# Fitting a minibinder to a HEPN domain

A protein surface that mixes acidic side chains with exposed hydrocarbon poses two problems at once. Its carboxylates need polar partners to replace the water they lose, while its greasy patches need a close-fitting cover. Our target, a HEPN domain-containing protein from Shewanella, offers such a surface, and the binder is a helical miniprotein of 66 residues.

Target sequence, possibly one domain of the protein: MDTKTRRMRQTASMYLGVSQRLFDTKNGDDGWVGALNAALAIEVFIKSHLAYTDKTVPKKHGLLALFLRLNGREQNHLIKEYKAESEGTQLSGNLKEDLIKFNNLFVDARYIYDKGSIKSTGNDVLLCANILSTIIYSMQGS

Starting binder: MSAEDYRAALKIMRRERRELRKSGIESFEEAIEKMKKELKKNGFDDLDDRLENMISLSVRRVFGFA

In silico complex, binder last:
């Protein structure tokens, strides 16, 4: 495994760890920071797979757009495994819909100062990030 | 561990997660130990740090949490 892919997974895991710790403290005021860090983890995990398969890693941060840069086999594998891993959880099990939904966290973060706080601070984005981490490691190995 | 090894472990954990939910288990620590035992039973005798983290995340989902 090349150094770029390994560094990207390490960075994504750091965002995931921060998100996990923030949600574990159950501080409602910090919930949006936890959610944003989970969304960043999702972004970098997907980018790590583009790097792993020698694709150009774009600077854009649209979660679905990044996912769609994967080849069809990779997309179908992630969709299938995400549905299986989501079983019994609060997630819909639809990866594409969830990526669209969680991308709104990046947009909403720009307006926090106008709204005081983001009301959509559930931990479903953290759950998605955890599941994608698991699946991507199962596609790349250690 | 290879990607194949992680895929096999993930399938075992997915199956065991279902069994743990059916059992009505309430102890996080007990669920962790049961998951580790099931993995070891299926040939994962040495659990590296990544797999230990995957176990923790998988067991959290038994209790309906990330």
């Amino acid at each position: 495994m090349d150094t770029k892919t390994r560094r990207m997974r390490q960075t994504a895991s750091m965002y995931l760890g921060v998100s996990q710790r923030l949600f574990d403290t159950k501080n409602g005021d910090d919930g949006w920071v936890g959610a944003l860090n989970a969304a960043l983890a999702i972004e970098v995990f997907i980018k790590s797979h583009l790097a792993y398969t020698d694709k150009t890693v774009p600077k854009k941060h649209g979660l679905l757009a990044l996912f769609l840069r994967l080849n069809g086999r990779e997309q179908n594998h992630l969709i299938k495994e995400y549905k299986a891993e989501s079983e019994g959880t609060q997630l819909s099990g639809n990866l594409k819909e969830d990526l669209i939904k969680f991308n709104n966290l990046f947009v909403d973060a720009r307006y926090i100062y106008d709204k005081g706080s983001i009301k959509s601070t559930g931990n479903d984005v953290l759950l998605c990030a955890n599941i994608l981490s698991t699946i991507i490691y199962s596609m790349q190995g250690s | 561990m290879s990607a194949e090894d992680y895929r096999a472990a993930l399938k075992i954990m997915r199956r065991e997660r279902r069994e743990l939910r059916k059992s009505g288990i309430e102890s996080f620590e007990e669920a962790i130990e049961k998951m580790k035992k099931e993995l070891k039973k299926n040939g994962f005798d040495d659990l590296d740090d990544r797999l230990e983290n995957m176990i923790s995340l998988s067991v959290r989902r038994v209790f309906g949490f990330a």

All structures and outcomes here come from computation, and no affinity has been measured. A script chooses the substitutions, always in the binder, and each variant is built from and compared with the template, the best design so far.

At the outset, the binder's helix 1 runs past target E81, E85, T134 and S138. Its helix 3 lies along target L127, N130, I131 and Y137, and also reaches D24.

## The acidic patch and its neighbours

We begin with R14Y in helix 1 and L57T in helix 3, a pair expected to hurt badly. In the template, R14 forms salt bridges with target E81 and E85, while L57 rests against target N130. The variant cannot be placed reliably, so its contacts are unknown. Losing a positive charge beside the acids is a plausible cause, though the threonine may contribute.

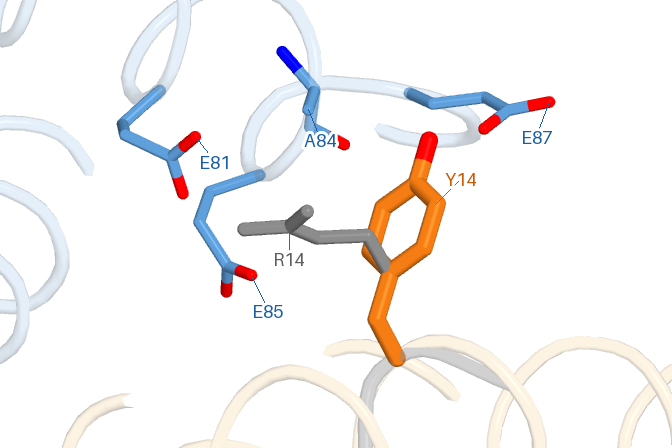
R14Y, overlaid on the earlier pose near target E81, A84, E85 and E87, with the old side chain gray, the new one orange and target residues blue. Each close-up shows one of several predicted models, with close polar atoms joined by dashes; the text counts only contacts that most of the models share.

L57N on its own is expected to make little difference. Leucine's nonpolar contact with target N130 becomes a hydrogen bond between the asparagines, apparently an even trade. The template keeps its leucine.

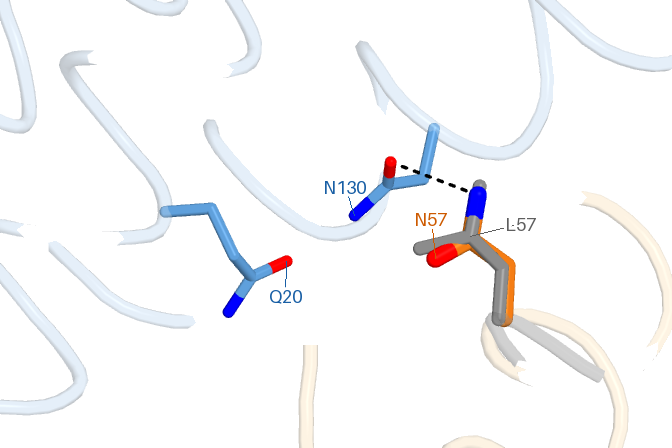
L57N with target Q20 and N130.

Combining R7Y, R14H and R61Y is expected to do severe harm. R7 had been hydrogen bonded to the backbone of target S138, R14 paired with E81 and E85, and R61 reached E85 from helix 3. No dependable pose emerges. Neither tyrosine nor mostly neutral histidine replaces arginine's charge, but the damage cannot be assigned to any one position.

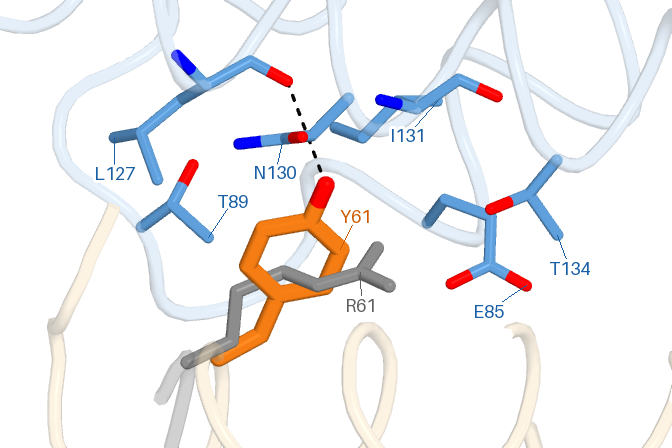
R61Y among target E85, L127, N130, I131 and T134.

L10M, in helix 1, is expected to help. Leucine touches target E85 and T134; methionine keeps both and extends to E81 and I135. Its longer, unbranched chain probably follows the space between these target helices more closely. This variant becomes the template.

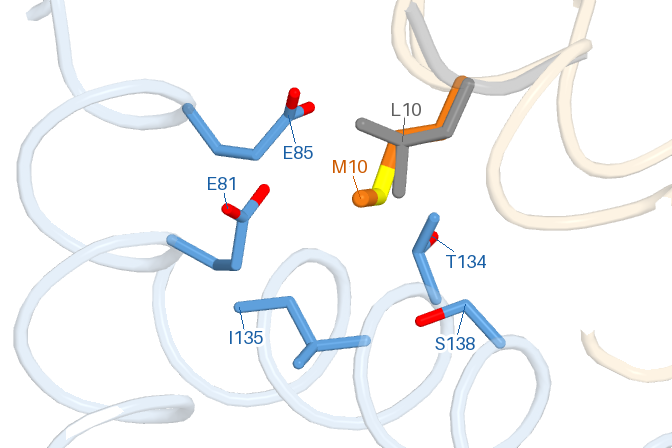
L10M beside target E81, E85, T134 and I135.

With M10F and A66Y together, the expectation is a large loss. Phenylalanine touches target T134 and S138 but gives up E81, E85 and I135. At the binder's C-terminus, tyrosine loses alanine's backbone hydrogen bond to target Q20 and its contact with L126. Binder R61 also slips off target T89 and I131. Either rigid ring could be a poor fit.

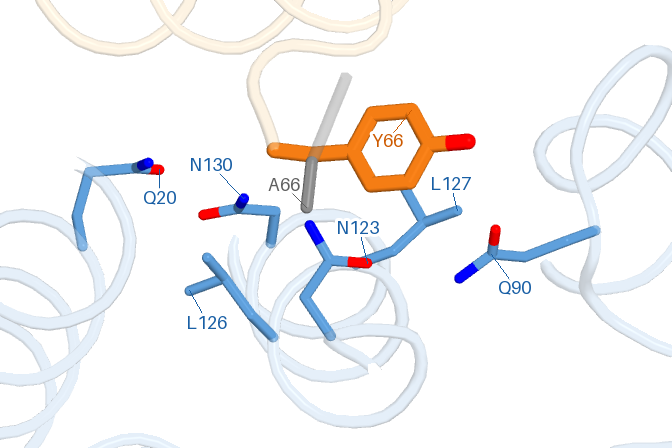
A66Y near target Q20, N123, L126 and L127.

R14L alone is expected to hurt greatly. The salt bridges to target E81 and E85 depend on a charge that leucine lacks, and the model no longer finds a trustworthy arrangement. This isolates position 14, and suggests that its lost charge could also account for the earlier tyrosine and histidine results.

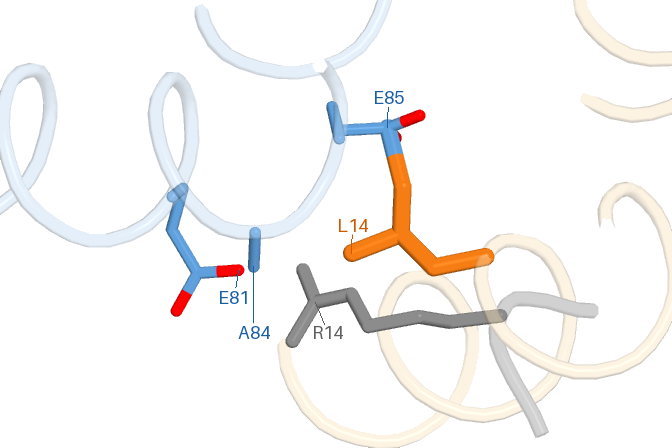
R14L facing target E81, A84 and E85.

## Helix 3 and the binder's N-terminal end

The neighbouring substitutions R60Y and R61H are expected to hurt heavily. In the template, R60 pairs with target D24, while R61 pairs with E85 and lies across T89, L127 and I131. The variant's placement is uncertain. Removing both charges may leave helix 3 poorly anchored.

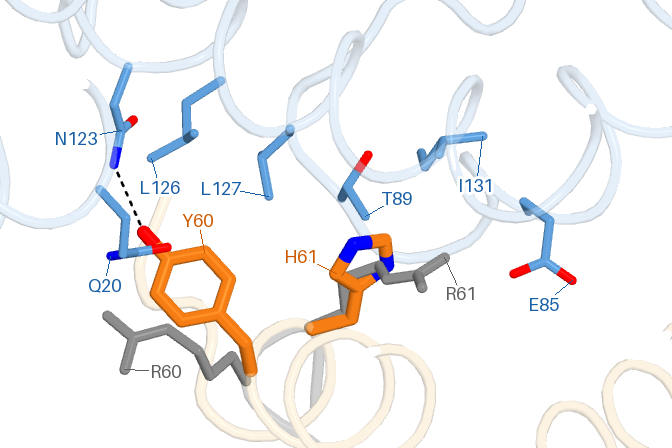
R60Y and R61H near target Q20, E85, L127 and I131.

A steep decline is also expected from A3R with R60Q. Small A3, early in helix 1, sits against target M139 and Q140, and glutamine cannot reproduce R60's salt bridge to target D24. With no credible pose to inspect, crowding at position 3 and lost charge at position 60 both remain possible.

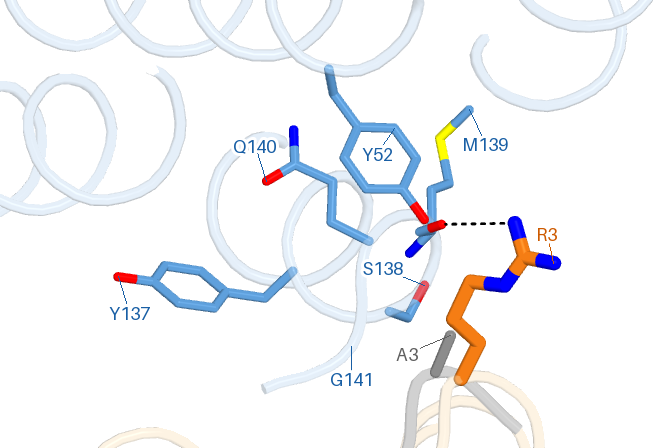
A3R near target S138, M139, Q140 and G141.

R50N and N53T, both in helix 3, are expected to help substantially. Asparagine touches target Y137 as arginine did, and position 53 has no lasting contact before or after. The changes appear further along the helix: binder L57 gains target L16 and a backbone hydrogen bond to N130, and binder R60 gains target Q20, while A66 lets go of Q20 and N123. The helix may be seated better, though neither substitution can take sole credit. Both enter the template.

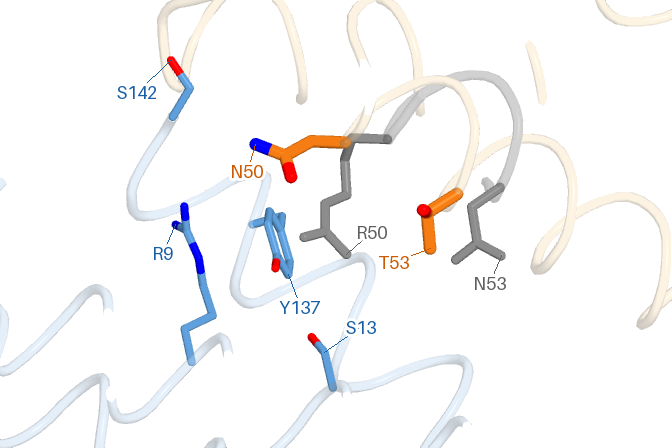
R50N and N53T with target R9, S13, Y137 and S142.

Next come S2G, R18K and R61H, together expected to hurt a great deal. Position 2 had only grazed the target, and lysine preserves R18's salt bridge to target E87. The conspicuous change is at 61, where arginine now both pairs with target E85 and hydrogen bonds to N130 and T134. Histidine touches L127 and I131 but makes none of those polar links, so it is the likeliest cause.

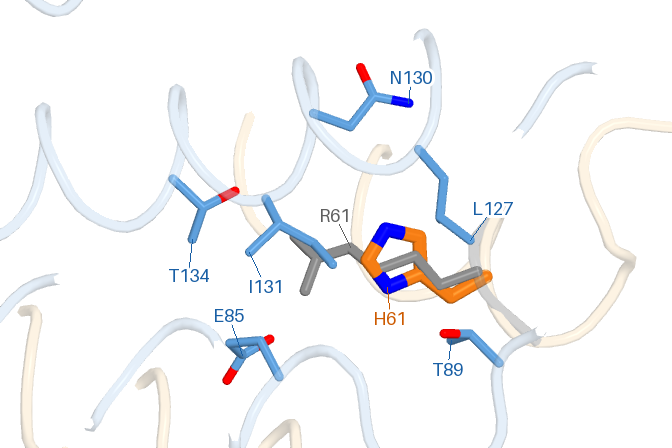
R61H with target E85, L127, N130, I131 and T134.

S2E with R60K is expected to be very harmful. Lysine retains arginine's salt bridge to target D24 and its contact with Q20, while the glutamate in the N-terminal loop finds no regular partner. Binder M1 and Y6 detach from target S142, and binder T53 gains Y137. These modest shifts do not readily explain so large a drop.

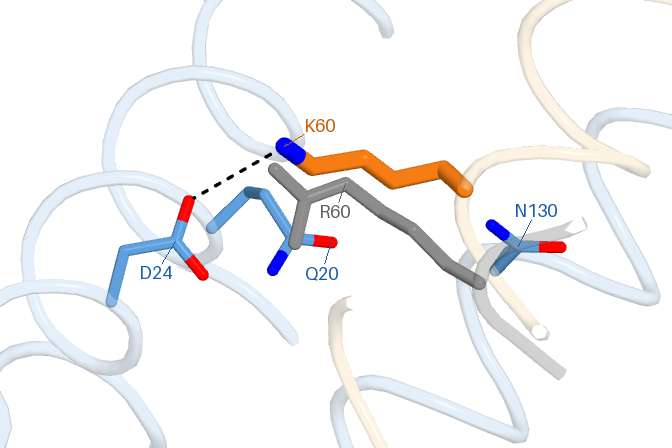
R60K beside target Q20, D24 and N130.

## Along helix 1

The conservative substitution K11R is expected to hurt. Neither side chain engages the target consistently, and the only contact lost is a distant backbone hydrogen bond from binder A66 to target K26. The cause is unclear.

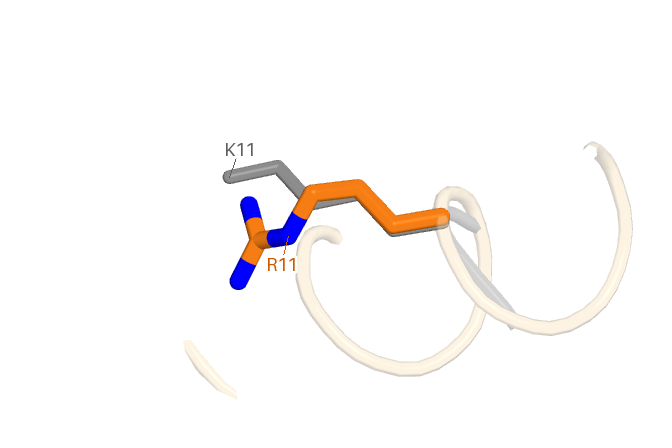
K11R, with no target residue near enough to be drawn.

When K11R is joined by A3R and G64L, the expected effect is about neutral. R3 keeps alanine's contact with target M139 and adds a hydrogen bond to its backbone. Near the end of helix 3, leucine reaches target L126, where glycine only brushed N123. R11 remains unengaged, and the binder's N-terminal end releases target S142. Gains and losses may cancel, and the template stays. Since arginine can fit at position 3, suspicion for the earlier A3R and R60Q result shifts toward R60Q.

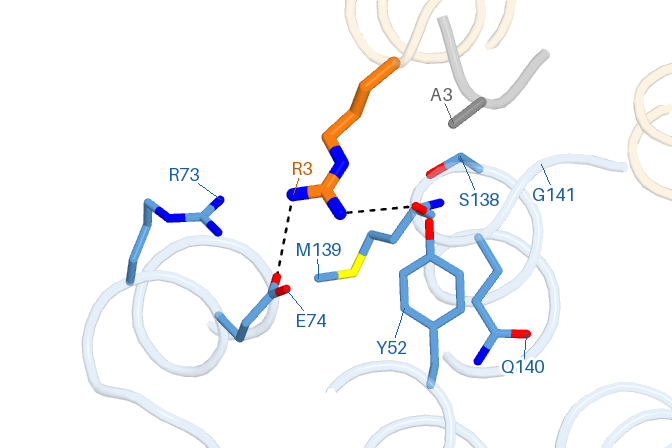
A3R with target S138, M139, Q140 and G141.

R17K by itself is expected to hurt sharply. Lysine still forms the salt bridge to target E85, and little else changes beyond binder R14 touching E85 more closely and A66 leaving target K26. Arginine's broad guanidinium group may suit this shared acid better, but the contacts do not account for the size of the effect.

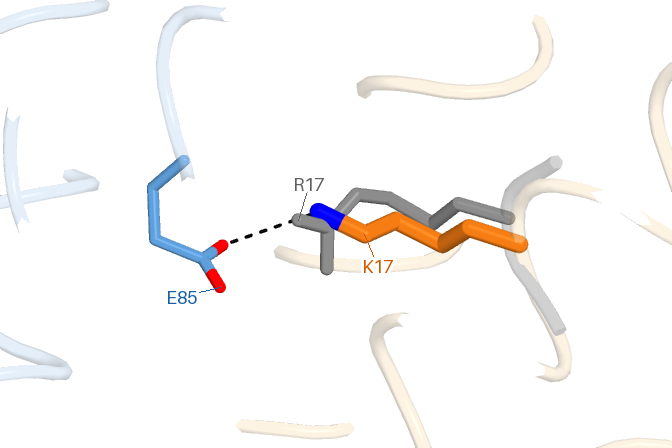
R17K opposite target E85.

The trio M1Y, R21L and R61V is expected to cause a major setback. Tyrosine loses M1's hydrogen bonds to target S142, and leucine loses R21's hold on the target's E87 backbone and G88. Valine, short and nonpolar, only skims the surface where R61 bonded to target E85, N130 and T134. Polar links vanish at all three sites, so the blame cannot be divided.

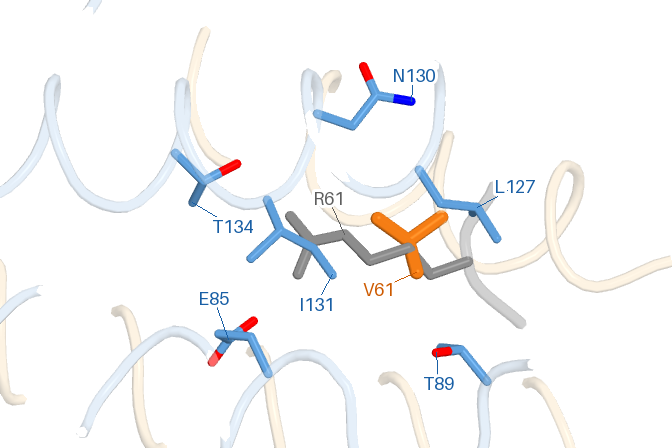
R61V near target E85, T89, L127, N130, I131 and T134.

A3S, M10F and R17K together are expected to hurt. Serine loosens the contact with target M139, and lysine again pairs with E85. Phenylalanine reaches target E85, T134 and I135 but misses E81 and S138, which methionine covers in this template. The penalty is smaller than for R17K alone, so this variant cannot show that phenylalanine is itself harmful.

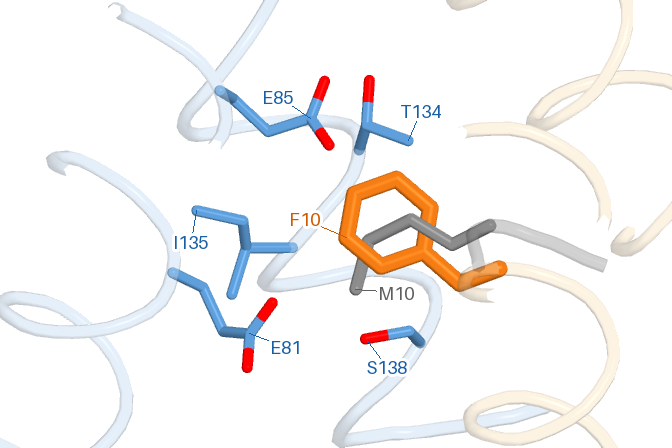
M10F among target E81, E85, T134, I135 and S138.

## The C-terminal end of helix 3

For R61M with G64A, the expectation is that the pair hurts. Methionine keeps arginine's contact with target I131 but cannot supply the salt bridge to E85 or the hydrogen bonds to N130 and T134. Alanine improves on glycine's faint contact, touching target L127 and bonding through its backbone to N123. That gain apparently falls short of what is lost.

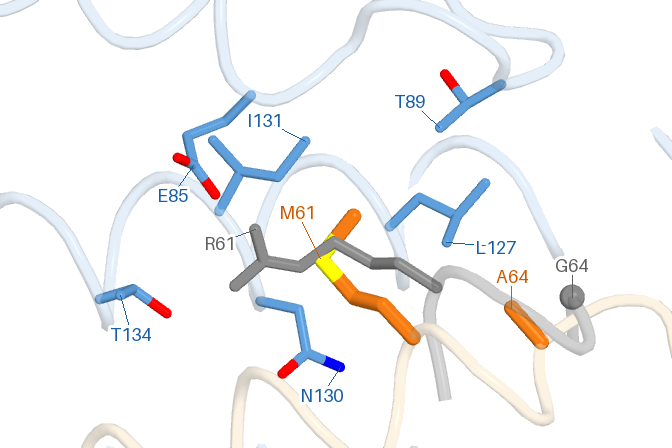
R61M and G64A with target E85, L127, N130, I131 and T134.

R7Q, G64L and F65V together are expected to help. In helix 1, glutamine trades arginine's hydrogen bond to the target's S138 backbone for one to H77. L64 takes over target L126 and L127 from F65 and makes backbone hydrogen bonds with Q90 and N123, while the smaller V65 settles against T89. Binder N50 gains a hydrogen bond to the target's Y137 backbone, and M1 releases S142. The neighbours at 64 and 65 may share the surface better, although no substitution is isolated. All three are kept.

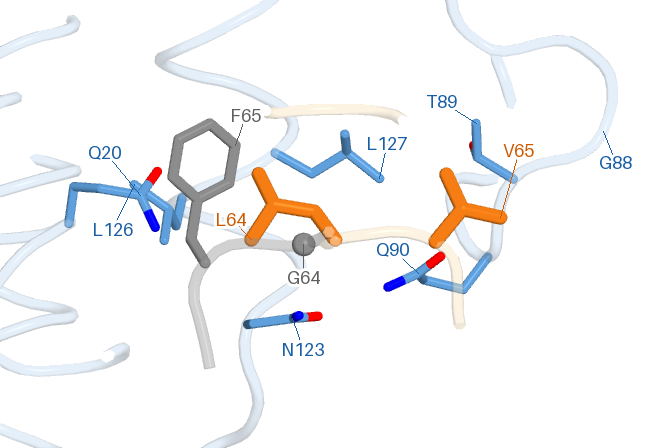
G64L and F65V near target T89, Q90, N123, L126 and L127, with the old binder overlaid on the new pose.

## What this surface asks of a binder

The best design carries R7Q, L10M, R50N, N53T, G64L and F65V. It is predicted to bind far better than the start, and its interface is modelled with confidence.

Final binder: MSAEDYQAAMKIMRRERRELRKSGIESFEEAIEKMKKELKKNGFDDLDDNLETMISLSVRRVFLVA

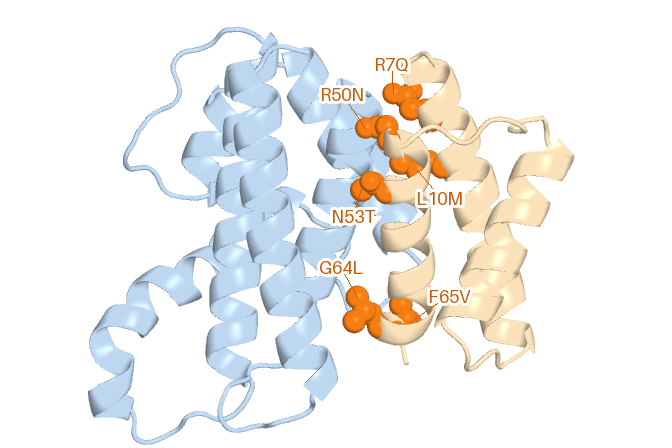
The final complex, with the target pale blue, the binder pale orange and side chains that differ from the start as orange spheres.

Above all, the predictions favor arginines around target E85, at binder positions 14, 17 and 61. R14 also engages E81, and R61 adds hydrogen bonds to N130 and T134. The evidence is direct for 14 and 17. Position 61 only changes in combinations, but every one is expected to hurt. The same holds for R60, although it ends up against target Q20 without its salt bridge to D24.

Around that charged centre, the predictions favor flexible methionine at 10, reaching target T134 and I135, and a run of nonpolar contacts along helix 3, where M54 and L57 meet the target's helix around T134 and Y137. Asparagine is also tolerated at 57 in the starting design. The smaller polar pair N50 and T53 suits the region by target Y137. L64 over target L126 and L127, V65 against T89 and Q7 at H77 are supported as a set.

The changes to avoid are those that strip charge from the acidic patch or shorten the reach of position 61. Aromatic rings at 10 and 66 show no benefit in the combinations tried. Even swaps between lysine and arginine call for care, since keeping a charge, or a salt bridge, does not guarantee the same predicted binding.